Side chain changes in a minibinder against a ubiquitin-like domain-containing protein

The target is a ubiquitin-like domain-containing protein from Endopterygota, and the sequence used here may be only one part of the full protein. Its binding site is mostly helical, with aromatic and aliphatic side chains interspersed with polar and charged ones.

Target sequence: MQITIKVLKGQDCLLEVLPTSTILEVKQQIEGELQISAANQKLLLMGRPLNNDQTIASYPNIKQGTKLNLVVMKPCLRDSILRGFRKHFPEQQSERLTNEFMADFERKLTEQSLDDLERFADSIVSRVPT

The binder is a 73-residue miniprotein that meets this site with three helices and their neighboring loops.

Starting sequence: NFASPGGSPAHFLINFYRAGIASKKQAKDLFDSAMDELDDQWPEDSEDDSIERRAARRLMRFFKRDFEEFLNQ

Backbone model:
Amino acid sequence: MQITIKVLKGQDCLLEVLPTSTILEVKQQIEGELQISAANQKLLLMGRPLNNDQTIASYPNIKQGTKLNLVVMKPCLRDSILRGFRKHFPEQQSERLTNEFMADFERKLTEQSLDDLERFADSIVSRVPT
Amino acid sequence: NFASPGGSPAHFLINFYRAGIASKKQAKDLFDSAMDELDDQWPEDSEDDSIERRAARRLMRFFKRDFEEFLNQ
């Protein structure tokens, strides 16, 4: 059957799928067509997310011509950092180093964000209303 | 152990090298991978003007500055 993949700020993509196709297999077809990793895809039917383990047939509202919305998720920074450590270190050490790096990075990001929020608040207070 | 309270994320990787845990090449590989992912999360030409994005871009600039300075030593 033929379904339409609606992409925000992009061209729609037509896919040919089988009732026995899993949602993961559909995402893999989308990956081939749009060069978007299946892991970064979220498919929605009328706002309801579809589960990778389910088949097209398990969703009775998916028929010929059905439109699914594709939401593209940003890659997880932690996974990239972990992958980098795994190139050079054993798994358990890589996990620990990743946790330490991510904790340090997130703390520093929060510090930068708080400084910006304080500057914004100061600019509001310094303005004199009528 | 490798964190620095007043530094950028570069100090984490520099401390790996100084402790003998990573080579300079390994530290550079880690820096390149992290920087590529950060650019994907907070692209330079984004229309997003949130406080978080501005903070992230600033932290990325410090990360790059400090790590490149380390590489030139």
């Amino acid at each position: 059957m033929q379904i339409t993949i609606k992409v925000l700020k992009g061209q729609d993509c037509l896919l040919e799928v089988l009732p026995t196709s899993t949602i993961l297999e559909v995402k893999q077809q989308i990956e081939g067509e749009l060069q978007i990793s299946a892991a970064n895809q979220k498919l929605l039917l009328m706002g309801r997310p579809l589960n990778n383990d389910q088949t097209i047939a398990s969703y009775p509202n998916i028929k010929q011509g059905t439109k699914l919305n594709l939401v593209v998720m940003k890659p997880c920074l932690r996974d990239s950092i972990l992958r980098g450590f795994r190139k050079h270190f054993p798994e358990q050490q890589s996990e620990r180093l990743t946790n330490e790096f991510m904790a340090d990075f997130e703390r520093k990001l929060t510090e930068q964000s708080l400084d910006d929020l304080e500057r914004f608040a100061d600019s509001i207070v310094s303005r004199v209303p009528t | 152990n490798f964190a620095s309270p007043g530094g950028s994320p570069a100090h984490f990787l520099i401390n790996f090298y100084r402790a003998g845990i990573a080579s300079k090449k390994q530290a550079k590989d880690l820096f390149d991978s992290a920087m590529d992912e950060l650019d994907d999360q907070w692209p330079e030409d984004s229309e997003d003007d949130s406080i978080e994005r501005r903070a992230a871009r600033r932290l990325m600039r410090f990360f790059k500055r400090d790590f490149e300075e380390f590489l030139n030593q």

All structures and effects on binding described here are computed predictions, not measurements. Each mutant is made from, and compared with, the parent sequence, meaning the best design up to that point. Mutations are always in the binder, and they are carried forward only when they improve on the parent.

1. The first mutant combines P5H and E37R. Binder P5, in the opening loop, only grazes target E111, while E37 on helix 2 rests against target P75, L77 and S80. After these mutations, the binder is predicted to lose affinity relative to the parent sequence. The mutant cannot be placed reliably on the target, so its contacts are unknown. Removing a proline may loosen the loop, and reversing a charge may disturb helix 2's fit, but the two effects cannot be separated.

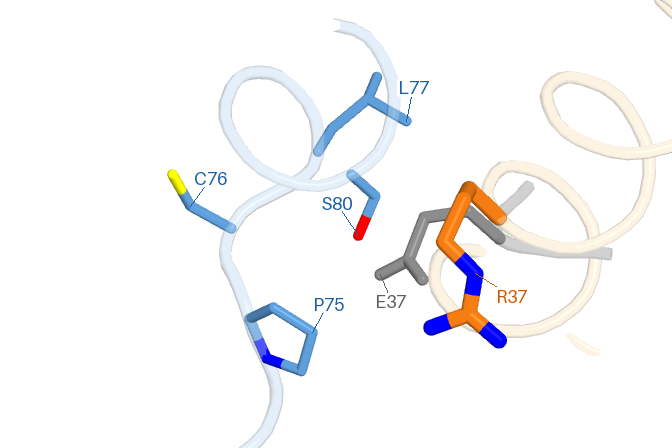
E37R beside target P75, C76, L77 and S80, with the old side chain in gray, the new one in orange and the target's residues in blue. Only one of the repeated predictions is pictured each time, with dashes for its possible hydrogen bonds; the text counts only contacts that most of the models share.

2. A55M lengthens a small side chain on helix 3 that sits against target Q112 and S113. Predicted affinity for this mutant goes down sharply, and no trustworthy bound arrangement emerges. Alanine lets helices approach closely, so a likely explanation is that methionine needs more room than this spot offers.

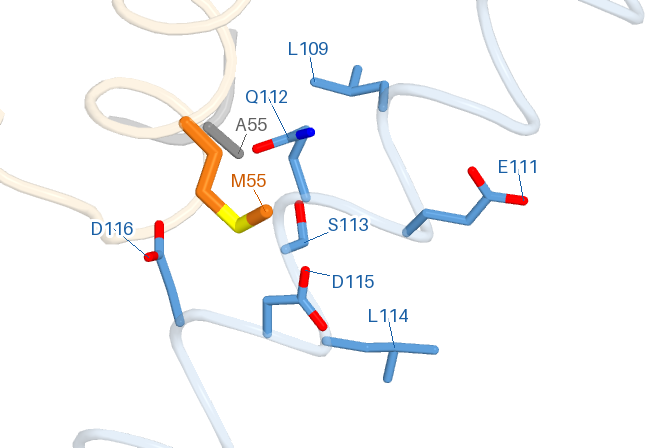
A55M laid onto the parent's pose, among target residues including L109, Q112, S113 and D116.

3. A55I puts a branched side chain in place of the same alanine, facing target Q112 and S113. In this mutant, the modelled association with the target is far weaker than in the parent sequence. The binder's position is again uncertain. Isoleucine, like methionine, adds three heavy atoms to alanine and probably exceeds the available space.

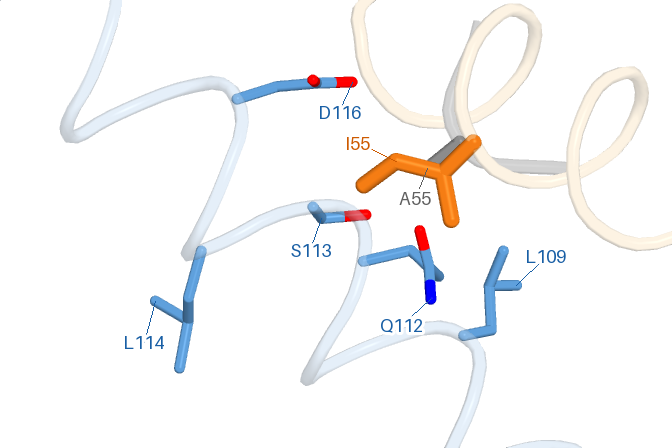
A55I laid onto the parent's pose, with target L109, Q112, S113, L114 and D116.

4. S4V changes a residue in the opening loop that makes a backbone hydrogen bond to target K108. After S4V, the binder is expected to have about the same affinity as the parent sequence. Valine keeps the hydrogen bond. A main-chain interaction does not require the serine hydroxyl, which plausibly explains the tolerance. With nothing gained, S4 stays.

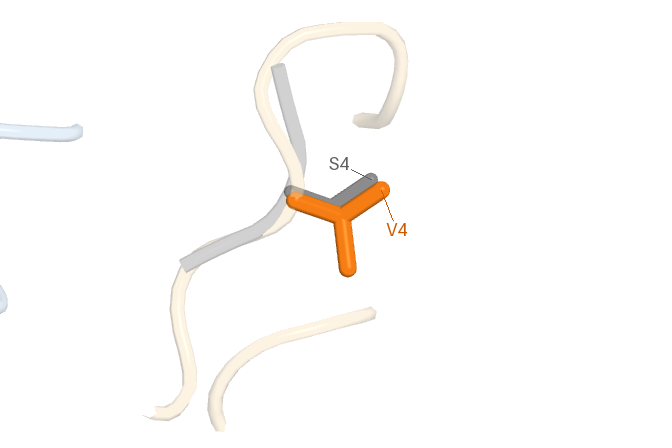
S4V, with the parent laid onto the mutant's pose and no target residue near enough to be drawn.

5. E37Y replaces the helix 2 glutamate that lies against target P75, L77 and S80. Predicted affinity stays about the same. Tyrosine contacts target P75, C76 and L77, while elsewhere binder W42 loses its contact with target L109. The ring seems to trade one set of interactions for another, and the result suggests that a negative charge is not essential here.

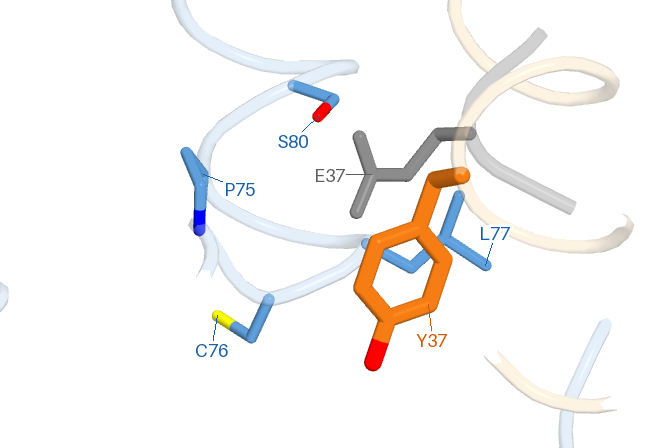
E37Y next to target P75, C76, L77 and S80.

6. P9K alters a helix 1 proline that nestles against target F101 and F105. Binding in this mutant is computed to be much weaker than in the parent sequence, and there is no dependable picture of the complex. Proline offers a compact, nonpolar ring to the two phenylalanines. Lysine would probably bury a charge there, close to the like charge of target K108, and it also gives up proline's backbone rigidity.

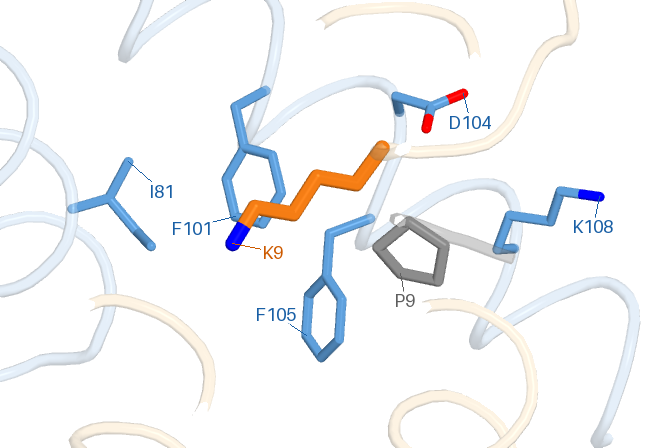
P9K with target I81, F101, D104, F105 and K108.

7. A3L and L59E come together. Binder A3, in the opening loop, touches target D104, and L59 on helix 3 fits against target F105, K108, L109 and Q112. After both mutations, the binder shows a predicted loss in affinity, and the new side chains cannot be located with confidence. Moving a carboxylate out of water and against phenylalanine and leucine is usually costly, so L59E is a reasonable suspect, although the added bulk of A3L could also contribute.

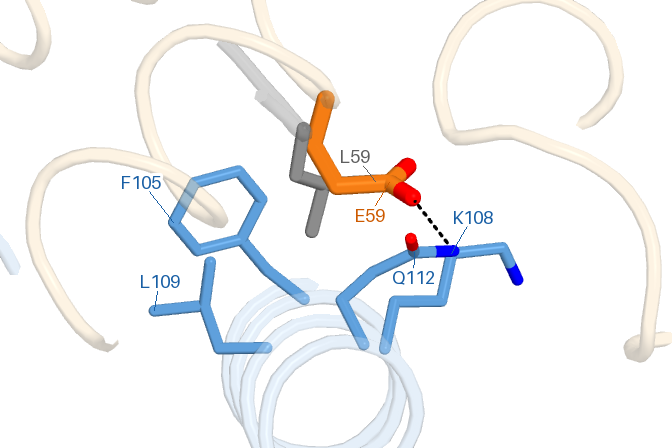
L59E with target F105, K108, L109 and Q112.

8. A34I enlarges a helix 2 alanine that scarcely reaches target L77 and I81. Predicted affinity goes up by a wide margin. Isoleucine packs against target I81, F85 and F101, apparently filling a hydrophobic space that alanine leaves open. The surrounding interface adjusts too: binder P9 picks up target K108, and binder F12 picks up target F85 and L97. In return, binder L30, E37 and L59 lose contact with target G84, L77 and Q112, respectively. A34I becomes part of the parent sequence.

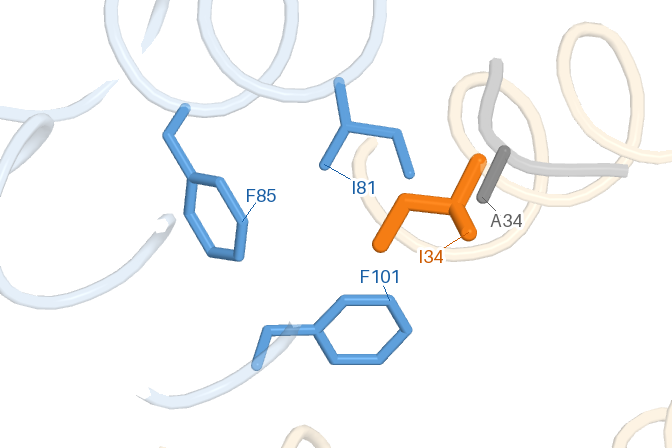
A34I with target I81, F85 and F101.

9. F62L changes a helix 3 phenylalanine that only brushes target Q112. The mutant is predicted to hold the target about as strongly as the parent sequence does. Leucine is just as marginal a neighbor of Q112. Elsewhere, binder L59 regains target Q112, binder G7 loses its backbone hydrogen bond to target K108, and binder F12 loses target F85 and L97. Position 62 seems too peripheral for this swap to matter much, and F62 stays.

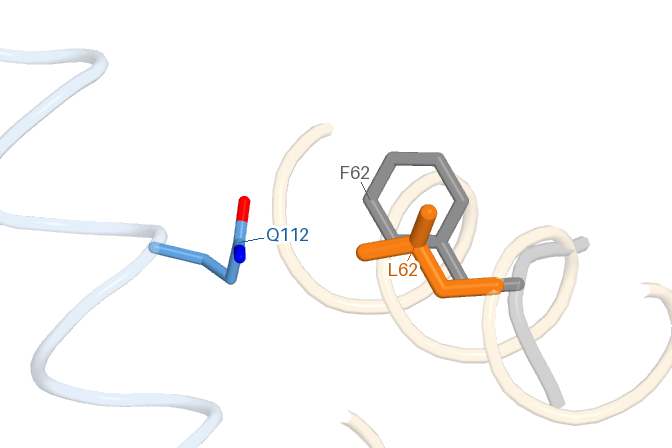
F62L near target Q112.

10. E37A is paired with F63M. In the current parent, E37 on helix 2 leans on target S80, and F63 on helix 3 contacts target F101. After these mutations, the binder is expected to gain affinity over the parent sequence. Alanine makes only glancing contact with target L77, S80 and I81, methionine settles against target F105, and binder L13 now reaches target F85. Removing a charge beside a nonpolar patch may help, as may the flexibility of methionine, but neither mutation is tested alone. Both are carried forward.

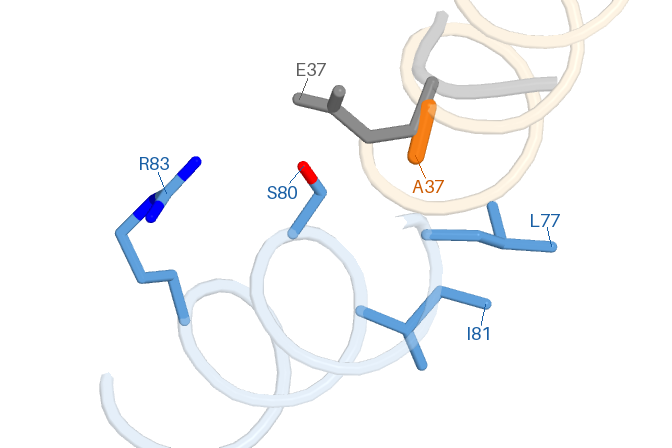
E37A with target L77, S80, I81 and R83.

11. N1Y replaces the binder's first residue, which lies against target E100. Predicted affinity for this mutant goes down. Despite its size, tyrosine hardly touches E100 and finds no other partner. A small polar side chain may suit this acidic neighbor better, though so modest a contact change is an incomplete explanation.

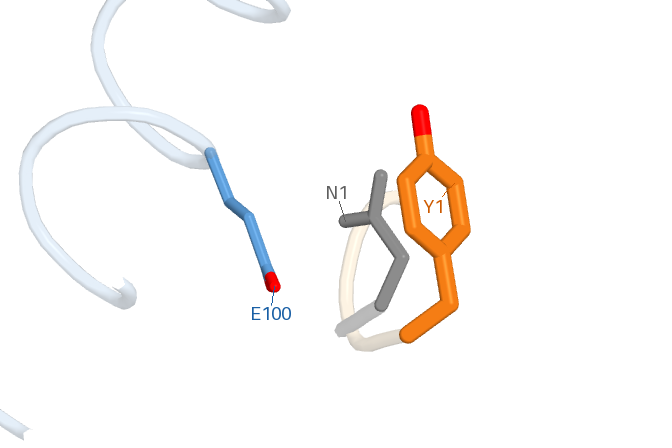
N1Y near target E100.

12. A55V returns to the helix 3 alanine facing target Q112 and S113. Modelled binding is about as strong as in the parent sequence. Valine keeps those contacts and adds target L109. Binder D40 also gains a backbone hydrogen bond to target K74, and binder M63 reaches target F101, yet these additions bring no net benefit. The position appears to have room for valine but not for isoleucine or methionine, with the caveat that those two are tested in an earlier parent. A55 stays.

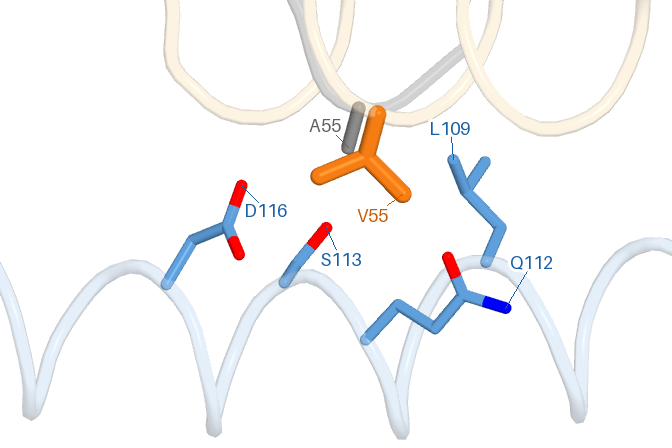
A55V with target L109, Q112, S113 and D116.

13. M63Q exchanges the helix 3 methionine resting on target F105 for a polar residue of similar length. After M63Q, the binder is computed to lose affinity relative to the parent sequence. Glutamine only skims F105, and binder N1 loses its contact with target E100. Because the two side chains are close in size, polarity is the likely cause: an amide gains little from lying against a nonpolar ring.

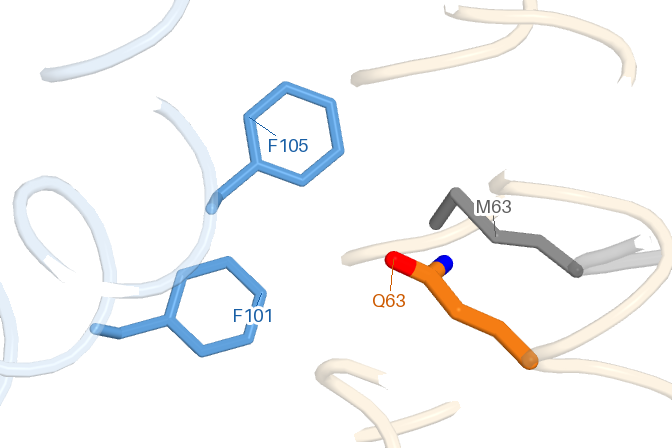
M63Q with target F101 and F105.

14. S8M and F12M introduce two methionines. Binder S8, in the opening loop, lightly touches target K108, whereas F12 on helix 1 spreads across target F85, L97, E100 and F101. Predicted affinity for the double mutant falls. M8 packs against target K108, but M12 retains only target F85 and F101. Binder N1, F2 and A3 also lose their contacts with target E100, L97 and D104, respectively. The broad ring at position 12 may help seat this end of the binder, although M8 could equally be displacing the loop.

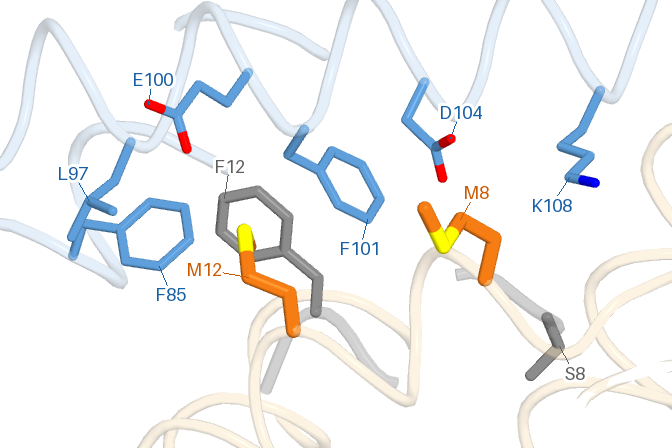
F12M and S8M with target F85, L97, E100, F101, D104 and K108.

15. F16L shrinks a helix 1 residue that contacts target F85, F89 and L97. In this mutant, the predicted association with the target is stronger than in the parent sequence. Leucine makes only faint contact with target F85 and L97, so the contacts do not explain the improvement. One possibility is that phenylalanine crowds this region and the smaller side chain relieves the strain. F16L joins the parent sequence.

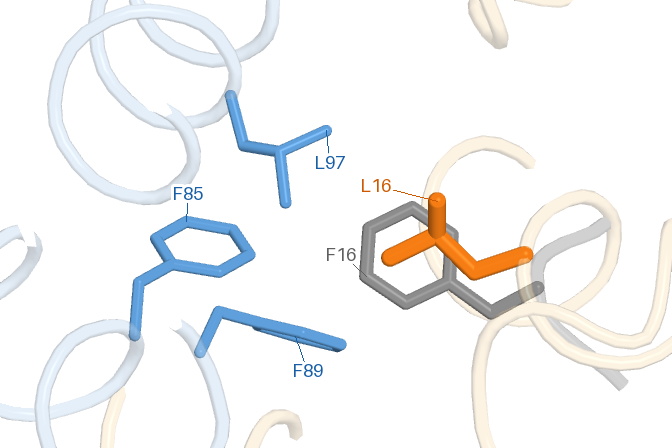
F16L with target F85, F89 and L97.

16. D29H changes a helix 2 aspartate that both lies against target H88 and forms a hydrogen bond with it. After D29H, expected affinity is on a par with the parent sequence. Histidine preserves the packing but loses the hydrogen bond. That bond may be worth little, as is common where water can compete for the same groups. D29 stays.

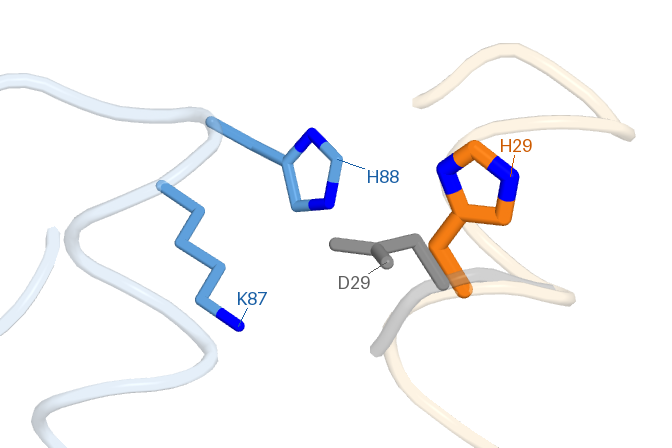
D29H with target K87 and H88.

17. Q26T shortens another helix 2 residue that rests against target H88. Predicted affinity is essentially unchanged. Threonine still contacts H88, which suggests that the extra reach of glutamine is unnecessary. The mutation is not carried forward.

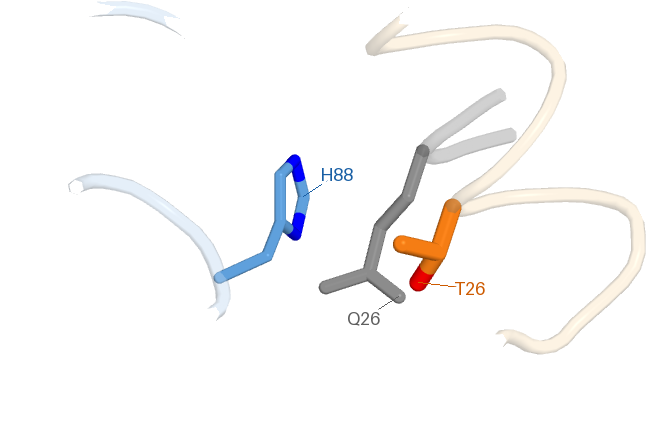
Q26T beside target H88.

The best design overall is mutant 15, which carries F16L, A34I, E37A and F63M. It is predicted to bind far better than the starting design, and its interface is modelled with confidence.

Final sequence: NFASPGGSPAHFLINLYRAGIASKKQAKDLFDSIMDALDDQWPEDSEDDSIERRAARRLMRFMKRDFEEFLNQ

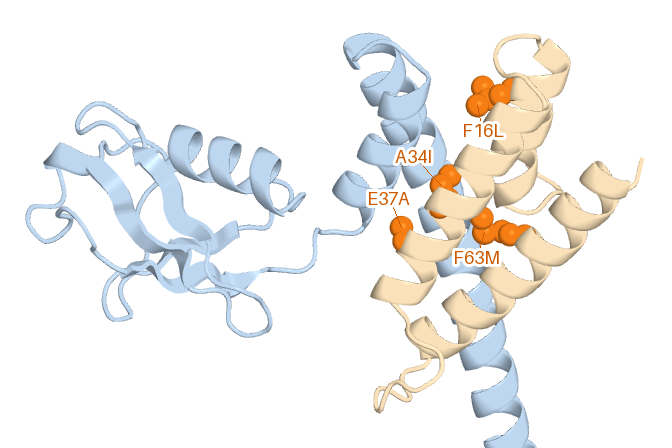
The whole final complex, with the target in pale blue, the binder in pale orange and the side chains that differ from the start as orange spheres.

The predictions favor a binder that covers the target's hydrophobic face with nonpolar side chains of well-matched size. The clearest case is isoleucine at binder position 34, against target I81, F85 and F101. Around it, the favored design keeps a compact proline at 9, an aromatic ring at 12, leucine at 59 and methionine at 63, though the evidence for 12 and 59 comes from double mutants. Larger is not always preferable: leucine outperforms phenylalanine at 16, and position 55 suits alanine or valine.

Polar contacts border this core. The binder's opening loop makes backbone hydrogen bonds to target K108, and binder R58, which is never varied, makes a hydrogen bond to target Q112 and a salt bridge with target D116. Binder positions 4, 26, 29 and 62 tolerate the substitutions tried, and 37 does not need its acid. The predictions argue against lysine at 9, isoleucine or methionine at 55, glutamine at 63 and tyrosine at 1, and more tentatively against a negative charge at 59.